The target was a Leucine-rich repeat-containing N-terminal plant-type domain-containing protein from Salicaceae.

Target sequence: MKMRQMWVWMLLMALAFVNERCHCCLEEERISLLEIKAWFSHAGAGSHELEGWDKGHFNCCNWDMVVCDNTTNRVIKLYLSFVNSEFLNAVEDLDLNASLFLPFKELENLDLSGNQLVGGLKNQGFQVLASGLRNLKELYLNDNKFNDSILTSLSGFSTLKSLYLSNNRFTVTIDLKGRVINHSYLG

Starting minibinder: MVVEVKISPEAFREFIRILRKIDKEGGEVTDEALEAVREVVEELGESDDLYEFMLAMREYNKKHGPVPNLLELIEEISVEDGKVVLRRKEQ

Here is the predicted structure of the unmutated complex.
């Protein structure tokens, strides 16, 4: 193999590698995932669980806890259970910041269970998520610290396939899947 | 079968990692998932009860089909003497 031909092959392989990275994870969604990592980090959590979420790994569809659609490469599922867990020596309750999830326009499944979430509902309640995440089918909020104050905000999710609310701080009756008994938004 | 298991926080972290992987892959407790739990038991010196706990979750899979979120099979999580206690649904 001549040196000129080897340089051409090396350039073609490098271009193919760059093109493959350009056809993966949407940049806006990658940045938003890094903002979610920062959110957990401010509570003192996620250094172990989200270690692989970093700027040097451009294809966020290969990151742990992230599932993308094979056709669009958009994030469709996020499995963020027990990242800020009191059982892992995480030290702080975490205010839900719903705006962090709005960039994921194709999101179908969001698991935030076991994160010591509290309902800071001043201006980023679940109503914003319900209007912005039109493809959301499954929402897991179980094993957090939510109280009755979030129930009105959940009414916008009446079209979800599944909503899980078990093991929180509700004073109303919740079934085994965490659904509110006697509320109109039960599925 | 084992209904309750008491494990270190480190084993809990690894167990949750295994559960997330199962959920990402379709919610079925595979032989690979069971082997991963056995490795956690051996590497961290945990009781075989953790492995039996995962087997019980697999038996639930066999009776009721894959579960979209395996954490739904865990009824209660608590702390006793610096250890994490997991209690699952029976049946």
């Amino acid at each position: 193999m001549k040196m000129r031909q080897m340089w051409v092959w090396m350039l073609l392989m490098a271009l193919a590698f760059v093109n493959e990275r350009c056809h993966c994870c949407l940049e806006e969604e990658r940045i938003s995932l890094l903002e979610i990592k920062a959110w957990f980090s401010h509570a003192g959590a996620g250094s172990h669980e989200l270690e692989g979420w970093d700027k040097g790994h451009f294809n966020c569809c290969n990151w742990d806890m992230v599932v993308c659609d094979n056709t669009t490469n958009r994030v469709i599922k996020l499995y963020l259970s027990f990242v800020n867990s009191e059982f892992l020596n995480a030290v702080e309750d975490l205010d839900l910041n719903a705006s962090l999830f709005l960039p994921f326009k194709e999101l179908e499944n969001l698991d935030l269970s076991g994160n010591q979430l509290v309902g800071g509902l001043k201006n980023q309640g679940f109503q914003v998520l319900a209007s912005g995440l039109r493809n959301l089918k499954e929402l897991y909020l179980n094993d957090n610290k939510f109280n009755d104050s979030i129930l009105t905000s959940l009414s916008g999710f009446s079209t979800l396939k599944s909503l899980y609310l078990s093991n929180n701080r509700f004073t109303v009756t919740i079934d085994l899947k965490g659904r509110v008994i006697n509320h109109s938004y039960l599925g | 079968m084992v209904v309750e298991v008491k494990i270190s926080p480190e084993a809990f972290r690894e167990f949750i990692r295994i559960l997330r992987k199962i959920d990402k892959e379709g919610g079925e407790v595979t032989d690979e998932a069971l082997e991963a739990v056995r490795e956690v038991v051996e590497e961290l010196g945990e009781s075989d009860d953790l492995y039996e706990f995962m087997l019980a979750m697999r038996e639930y899979n066999k009776k009721h089909g894959p579960v979209p979120n395996l954490l739904e099979l865990i009824e209660e999580i608590s702390v006793e003497d610096g250890k994490v206690v997991l209690r699952r649904k029976e049946q």

All structures and binding changes described here came from computational prediction, and none was checked by experiment.

## Step 1: position 69

The first mutation, N to E at position 69 in a binder loop, made predicted binding far weaker. The asparagine had hydrogen-bonded to target D111 and rested against Y140. The variant could not be placed reliably, but a glutamate here would plausibly repel D111 and have no hydrogen bond to donate. The starting design remained the current lead.

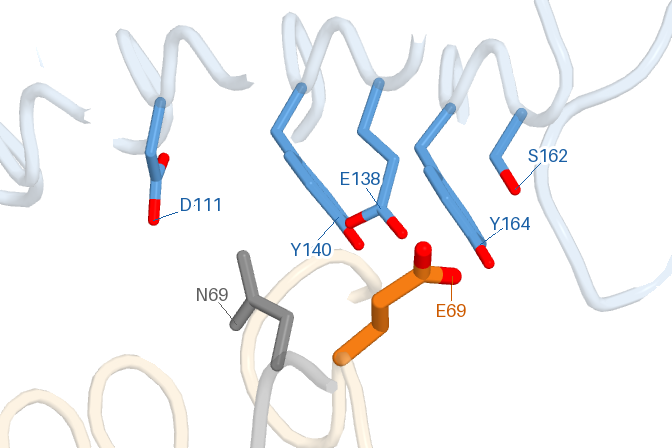
N to E at position 69, overlaid on the earlier pose, with the old side chain gray, the new one orange and target residues, including D111 and Y140, blue. Dashes in these pictures mark polar contacts in a single prediction; the text goes by what most predictions agree on, which may be fewer bonds.

## Step 2: position 84

V to Q at position 84, on the binder's third strand, left predicted affinity about the same. Glutamine kept valine's contact with target F87 and added a hydrogen bond to its backbone, while binder K24 gained one to the backbone of target W63. These additions brought no evident benefit, and valine stayed.

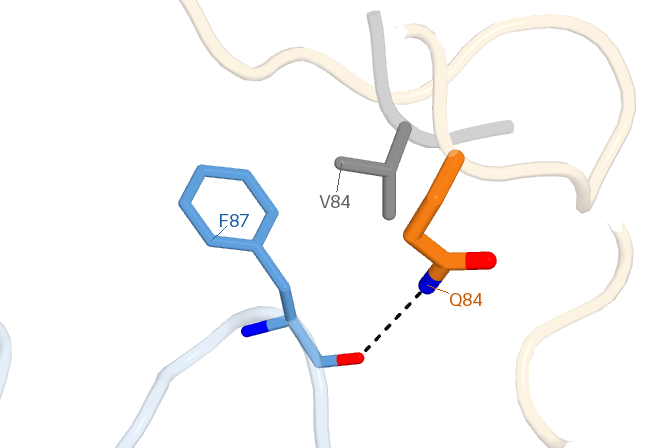
V to Q at position 84, beside target F87.

## Step 3: positions 24 and 71

K to A at position 24, together with L to F at position 71, was expected to reduce affinity sharply. From the binder's first helix, K24 had hydrogen-bonded to the backbone of target V66 and touched V67 and Y79. Binder L71, in a loop, had leaned on target F82.

No dependable pose emerged. Losing the lysine's reach or crowding the loop could each have been responsible, and both mutations were dropped.

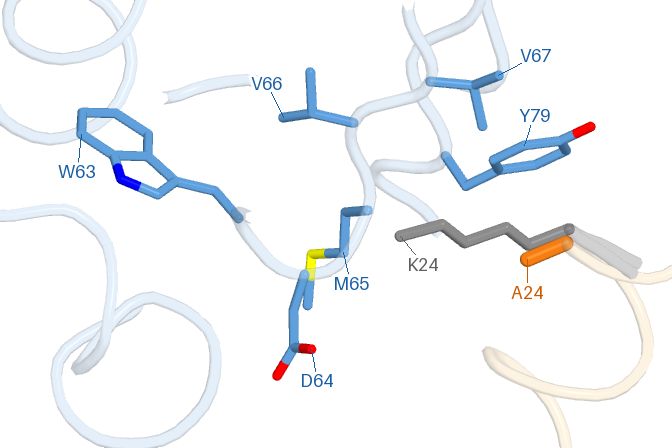
K to A at position 24, overlaid on the earlier pose, near target V66, V67 and Y79.

## Step 4: positions 72 and 77

With E to K at position 72 and I to S at position 77, predicted binding was weaker. The binder's loop residue E72 had lain against target Y164, and its second-strand I77 against target F82 and F87. The variant's placement was uncertain, so neither the charge reversal nor the loss of hydrophobic bulk could be singled out. The pair was discarded.

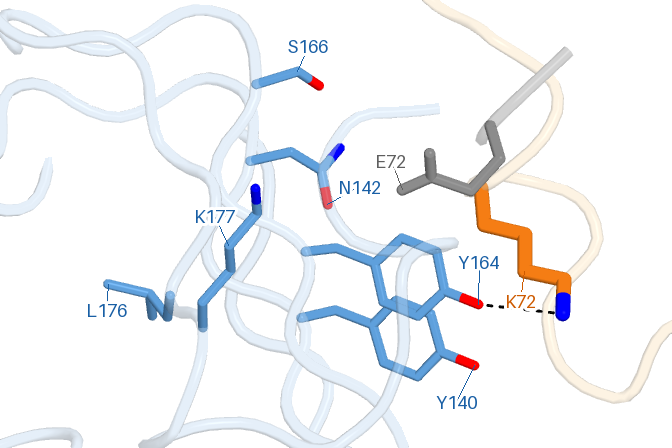
E to K at position 72, with target residues including Y140 and Y164.

## Step 5: position 23

D to N at position 23, in the first helix, was expected to enhance affinity. Both side chains sat against target Y79. Elsewhere, binder K24 traded its contact with that tyrosine for a hydrogen bond to the backbone of target W63, and binder E72 gained one to target Y164. A neutral amide may be easier than a carboxylate to tuck against an aromatic ring. This variant became the current lead.

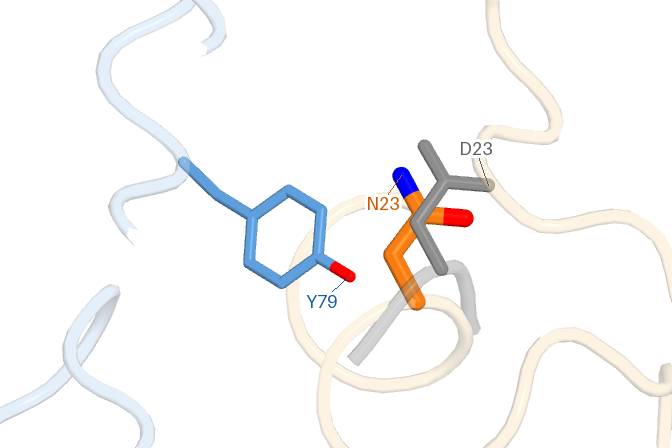
D to N at position 23, next to target Y79.

## Step 6: position 68

Mutating P to D at position 68 strengthened predicted binding. The loop proline had only grazed target Y79 and Y140, whereas the aspartate's backbone hydrogen-bonded to Y79. Replacing proline frees a backbone NH and relaxes the chain, which may have allowed that bond and outweighed the like charge of nearby target E138. The mutation was carried forward.

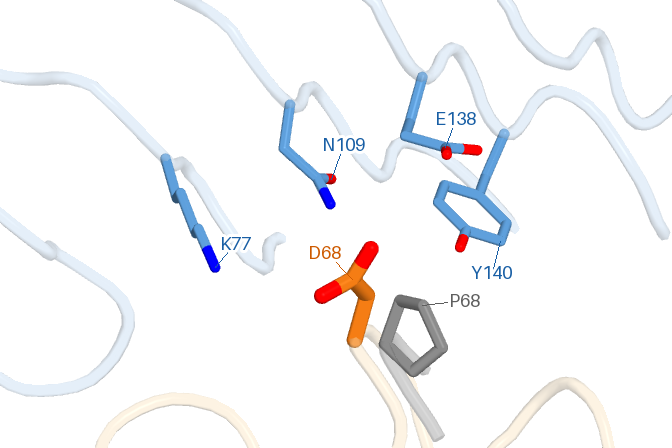
P to D at position 68, among target K77, N109, E138 and Y140.

## Step 7: positions 9 and 13

Next came P to S at position 9 and R to A at position 13, both in the first helix, and predicted affinity fell. Serine hydrogen-bonded to the backbone of target F87, which proline had hardly reached. Alanine kept arginine's contact with target L88 but lost H48 and the salt bridge to E49, and binder F12 also slipped off L88. Those losses may explain the decline, although neither mutation was tested alone. Neither was kept.

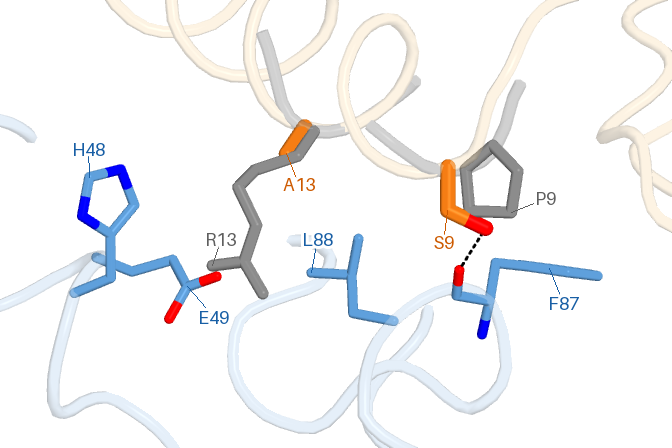
R to A at position 13 and P to S at position 9, with target H48, E49, F87 and L88.

## Step 8: position 12

F to L at position 12, in the first helix, was expected to reduce affinity greatly. Phenylalanine had nestled among target F82, F87 and L88, and leucine no longer reached F82. A new hydrogen bond from binder R13 to the backbone of target L88 did not compensate. Spanning this hydrophobic patch seemed to require the larger, flat ring, and F12 stayed.

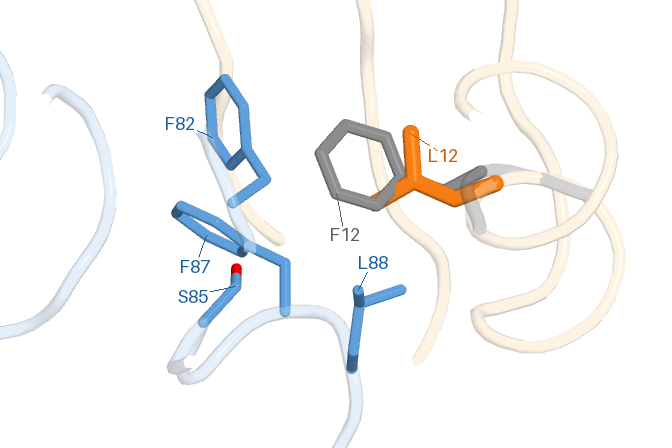
F to L at position 12, facing target F82, S85, F87 and L88.

## Step 9: position 68

After D to R at position 68, predicted binding was much weaker. Arginine formed a salt bridge with target E138, and the backbone of binder E75 bonded to target N167. However, position 68 lost its backbone hydrogen bond to target Y79, and binder K24 lost its bond to the backbone of target C61. How the loop sat apparently mattered more than pairing charges, and the current lead kept D68.

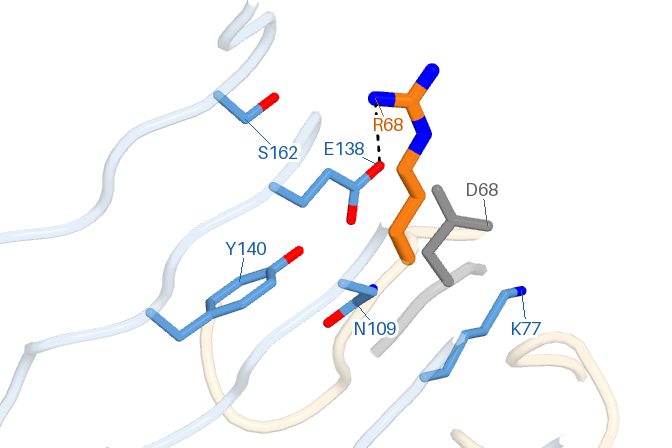
D to R at position 68, with target residues including K77, E138 and Y140.

## Step 10: positions 70 and 79

L to Q at position 70, combined with V to E at position 79, was expected to enhance affinity. Loop position 70 made no lasting target contact before or after, and on the second strand glutamate lay against target F87 as valine had. The contacts did not explain the gain, and neither mutation could be credited alone. Both entered the current lead.

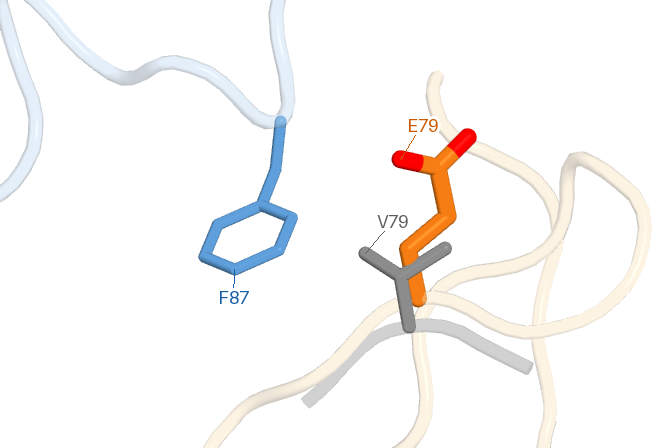
V to E at position 79, alongside target F87.

## Step 11: position 12

F to R at position 12 weakened predicted binding severely. Arginine held on to target L88 but lost F82 and F87. Binder R13 also parted from target E49 and L88, and binder I16 from target F82. New contacts from binder E76 and S78, to target S85 and F87 respectively, did not offset this. A charged group probably suited the hydrophobic patch poorly, and the mutation was rejected.

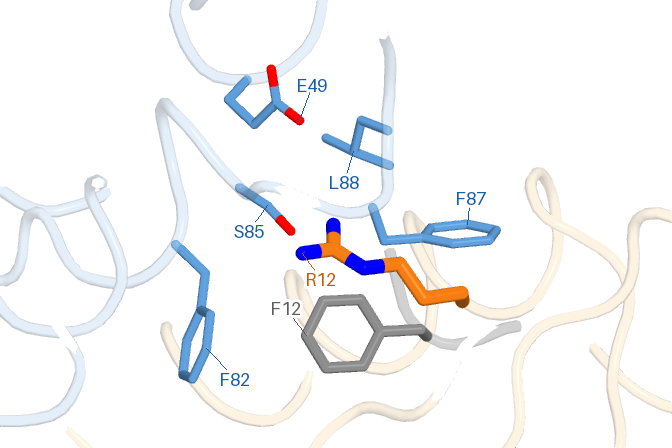
F to R at position 12, with target E49, F82, S85, F87 and L88.

## Step 12: position 79

E to F at position 79 made no appreciable difference to predicted affinity. The ring preserved the contact with target F87 and also touched E86. Valine, glutamate and phenylalanine had all reached F87, suggesting an undemanding position where extra hydrophobic surface added little. The binder retained E79.

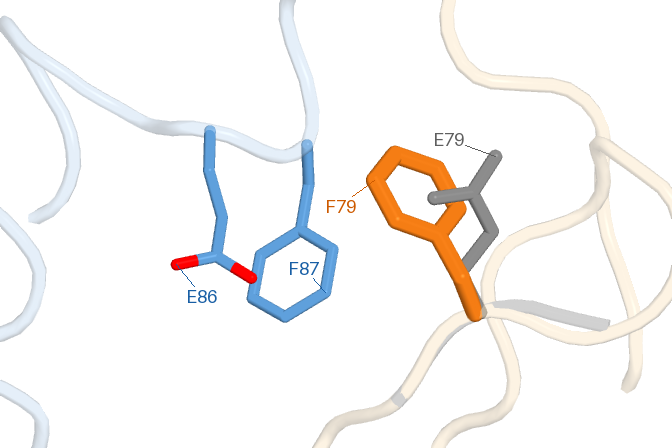
E to F at position 79, beside target E86 and F87.

## Step 13: positions 13 and 78

With R to L at position 13 and S to V at position 78, predicted binding held roughly steady. Leucine touched target L88 but gave up H48 and E49, and binder F12 lost L88. Meanwhile, binder R17 and R20 formed salt bridges with target E49, possibly standing in for the missing arginine. On the second strand, serine had merely brushed target F87, and valine made no consistent contact. The current lead was unchanged.

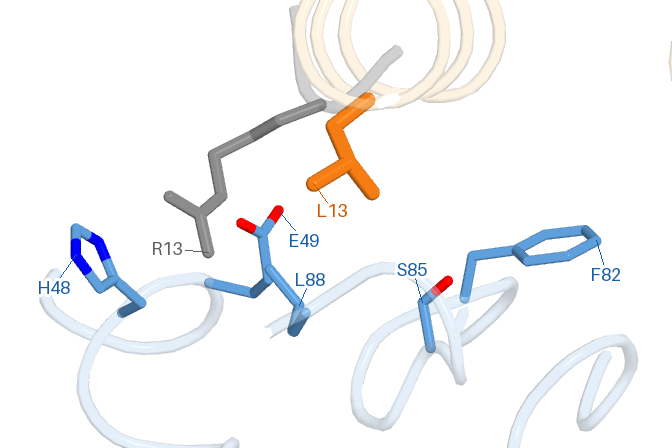
R to L at position 13, near target H48, E49 and L88.

## Step 14: position 13

R to I at position 13 was expected to leave affinity much as it was. Isoleucine lay against target F87 and L88, giving up H48 and leaving E49 to binder R17 and R20. Binder P9 gained contact with target F87 as binder I77 lost it, and binder F12 lost target L88. The exchanges seemed to cancel, and the mutation was not adopted.

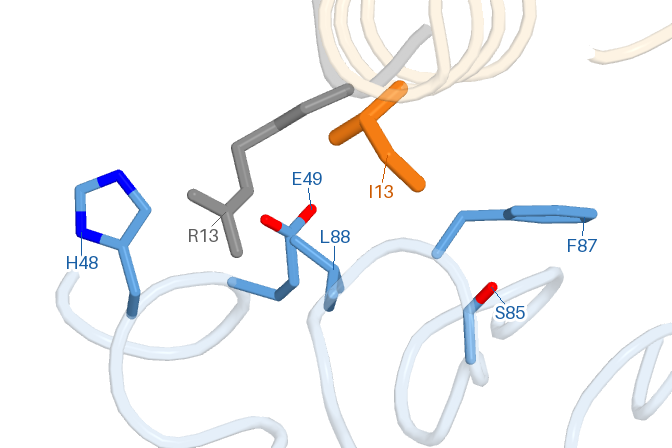
R to I at position 13, among target H48, E49, F87 and L88.

## Step 15: positions 68 and 84

D to K at position 68, paired with V to M at position 84, gave far weaker predicted binding. Lysine formed a salt bridge with target E138 but lacked the backbone bond to target Y79, and binder N69 also left that tyrosine. Methionine maintained contact with target F87, while binder E79 lost it. The resemblance to step 9 pointed toward the lysine, without clearing the methionine. Both were set aside.

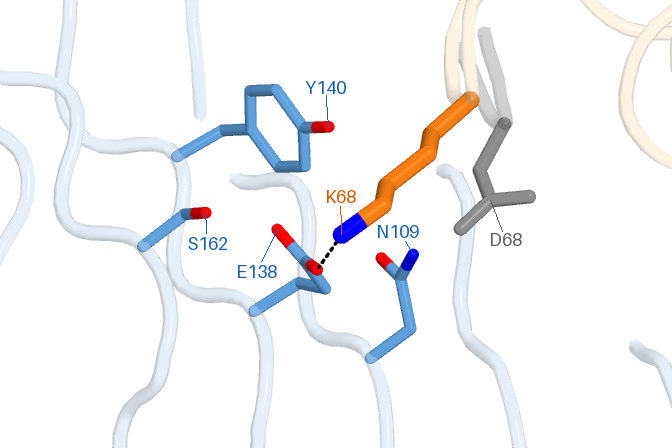
D to K at position 68, with target N109, E138, Y140 and S162.

## Step 16: position 12

F to L at position 12, now made on the updated lead, was expected to reduce affinity steeply. Leucine again missed target F82, and binder K24, N69 and E72 lost their packing against target V67, Y140 and Y164, respectively. Binder R13 bonded to the backbone of target L88, and binder D68 formed a salt bridge with target K77, but these evidently could not replace the ring. F12 was retained.

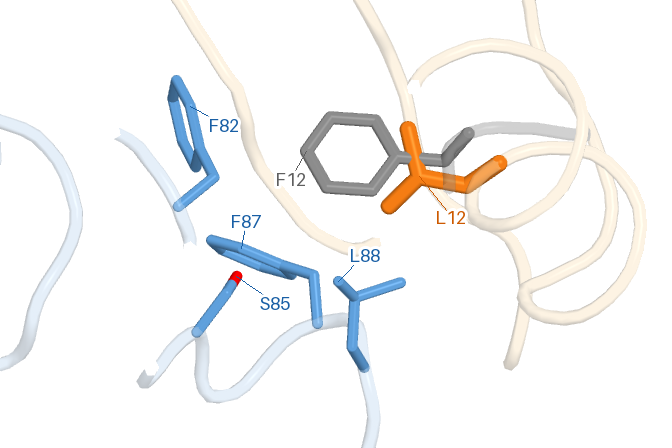
F to L at position 12, beside target F82, S85, F87 and L88.

## Step 17: positions 13 and 72

R to M at position 13 with E to K at position 72 left predicted binding essentially unchanged. Methionine lay along target F82, S85, F87 and L88, giving up H48 and E49, and the surrounding contacts shifted as in step 14. Lysine still rested on target Y140 and Y164, but exchanged glutamate's hydrogen bonds to them for a salt bridge with E138.

The pair was not kept. Its neutral result hinted that the serine at binder position 77 had been the costlier mutation in step 4, although the backgrounds differed.

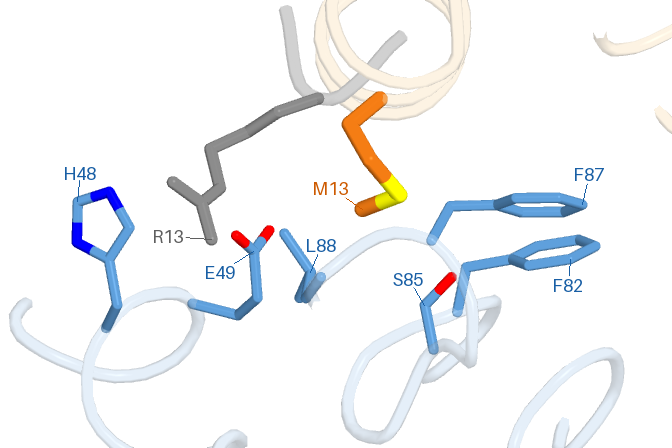
R to M at position 13, with target H48, E49, F82, S85, F87 and L88.

## The resulting design

The best design overall came from step 10, with predicted binding far stronger than at the start. It carried D to N at position 23, P to D at position 68, L to Q at position 70 and V to E at position 79.

Final sequence: MVVEVKISPEAFREFIRILRKINKEGGEVTDEALEAVREVVEELGESDDLYEFMLAMREYNKKHGPVDNQLELIEEISEEDGKVVLRRKEQ

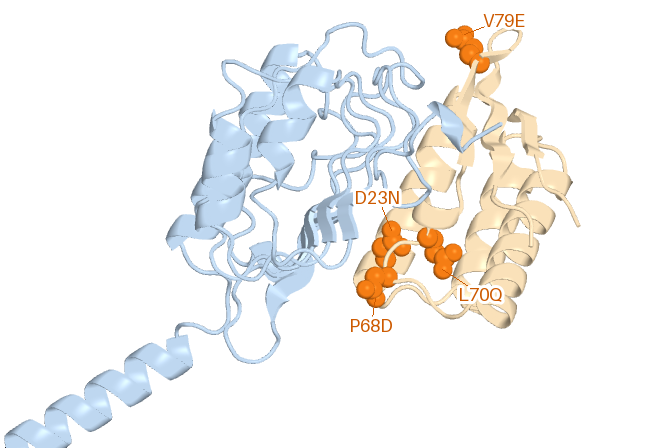
The whole final complex, with the target pale blue, the binder pale orange and side chains that differ from the start as orange spheres.

## What this target wanted

The predictions favored hydrophobic cover for target F82, F87 and L88, centered on binder F12 and supported by I16 and probably I77. Nearby, binder positions 79 and 84 accepted polar or nonpolar side chains. Position 13 tolerated arginine or a sizeable hydrophobic residue, apparently provided that some arginine still paired with target E49.

Around target Y79, they favored well-placed polar groups: a neutral amide at binder position 23, and aspartate at 68 with its backbone bonded to the tyrosine. They also supported keeping binder N69 for target D111 and, less certainly, binder K24 for the target's backbone.

The mutations to avoid, by these predictions, were leucine or arginine at binder position 12, glutamate at 69, and long basic side chains at 68, even when they offered a salt bridge.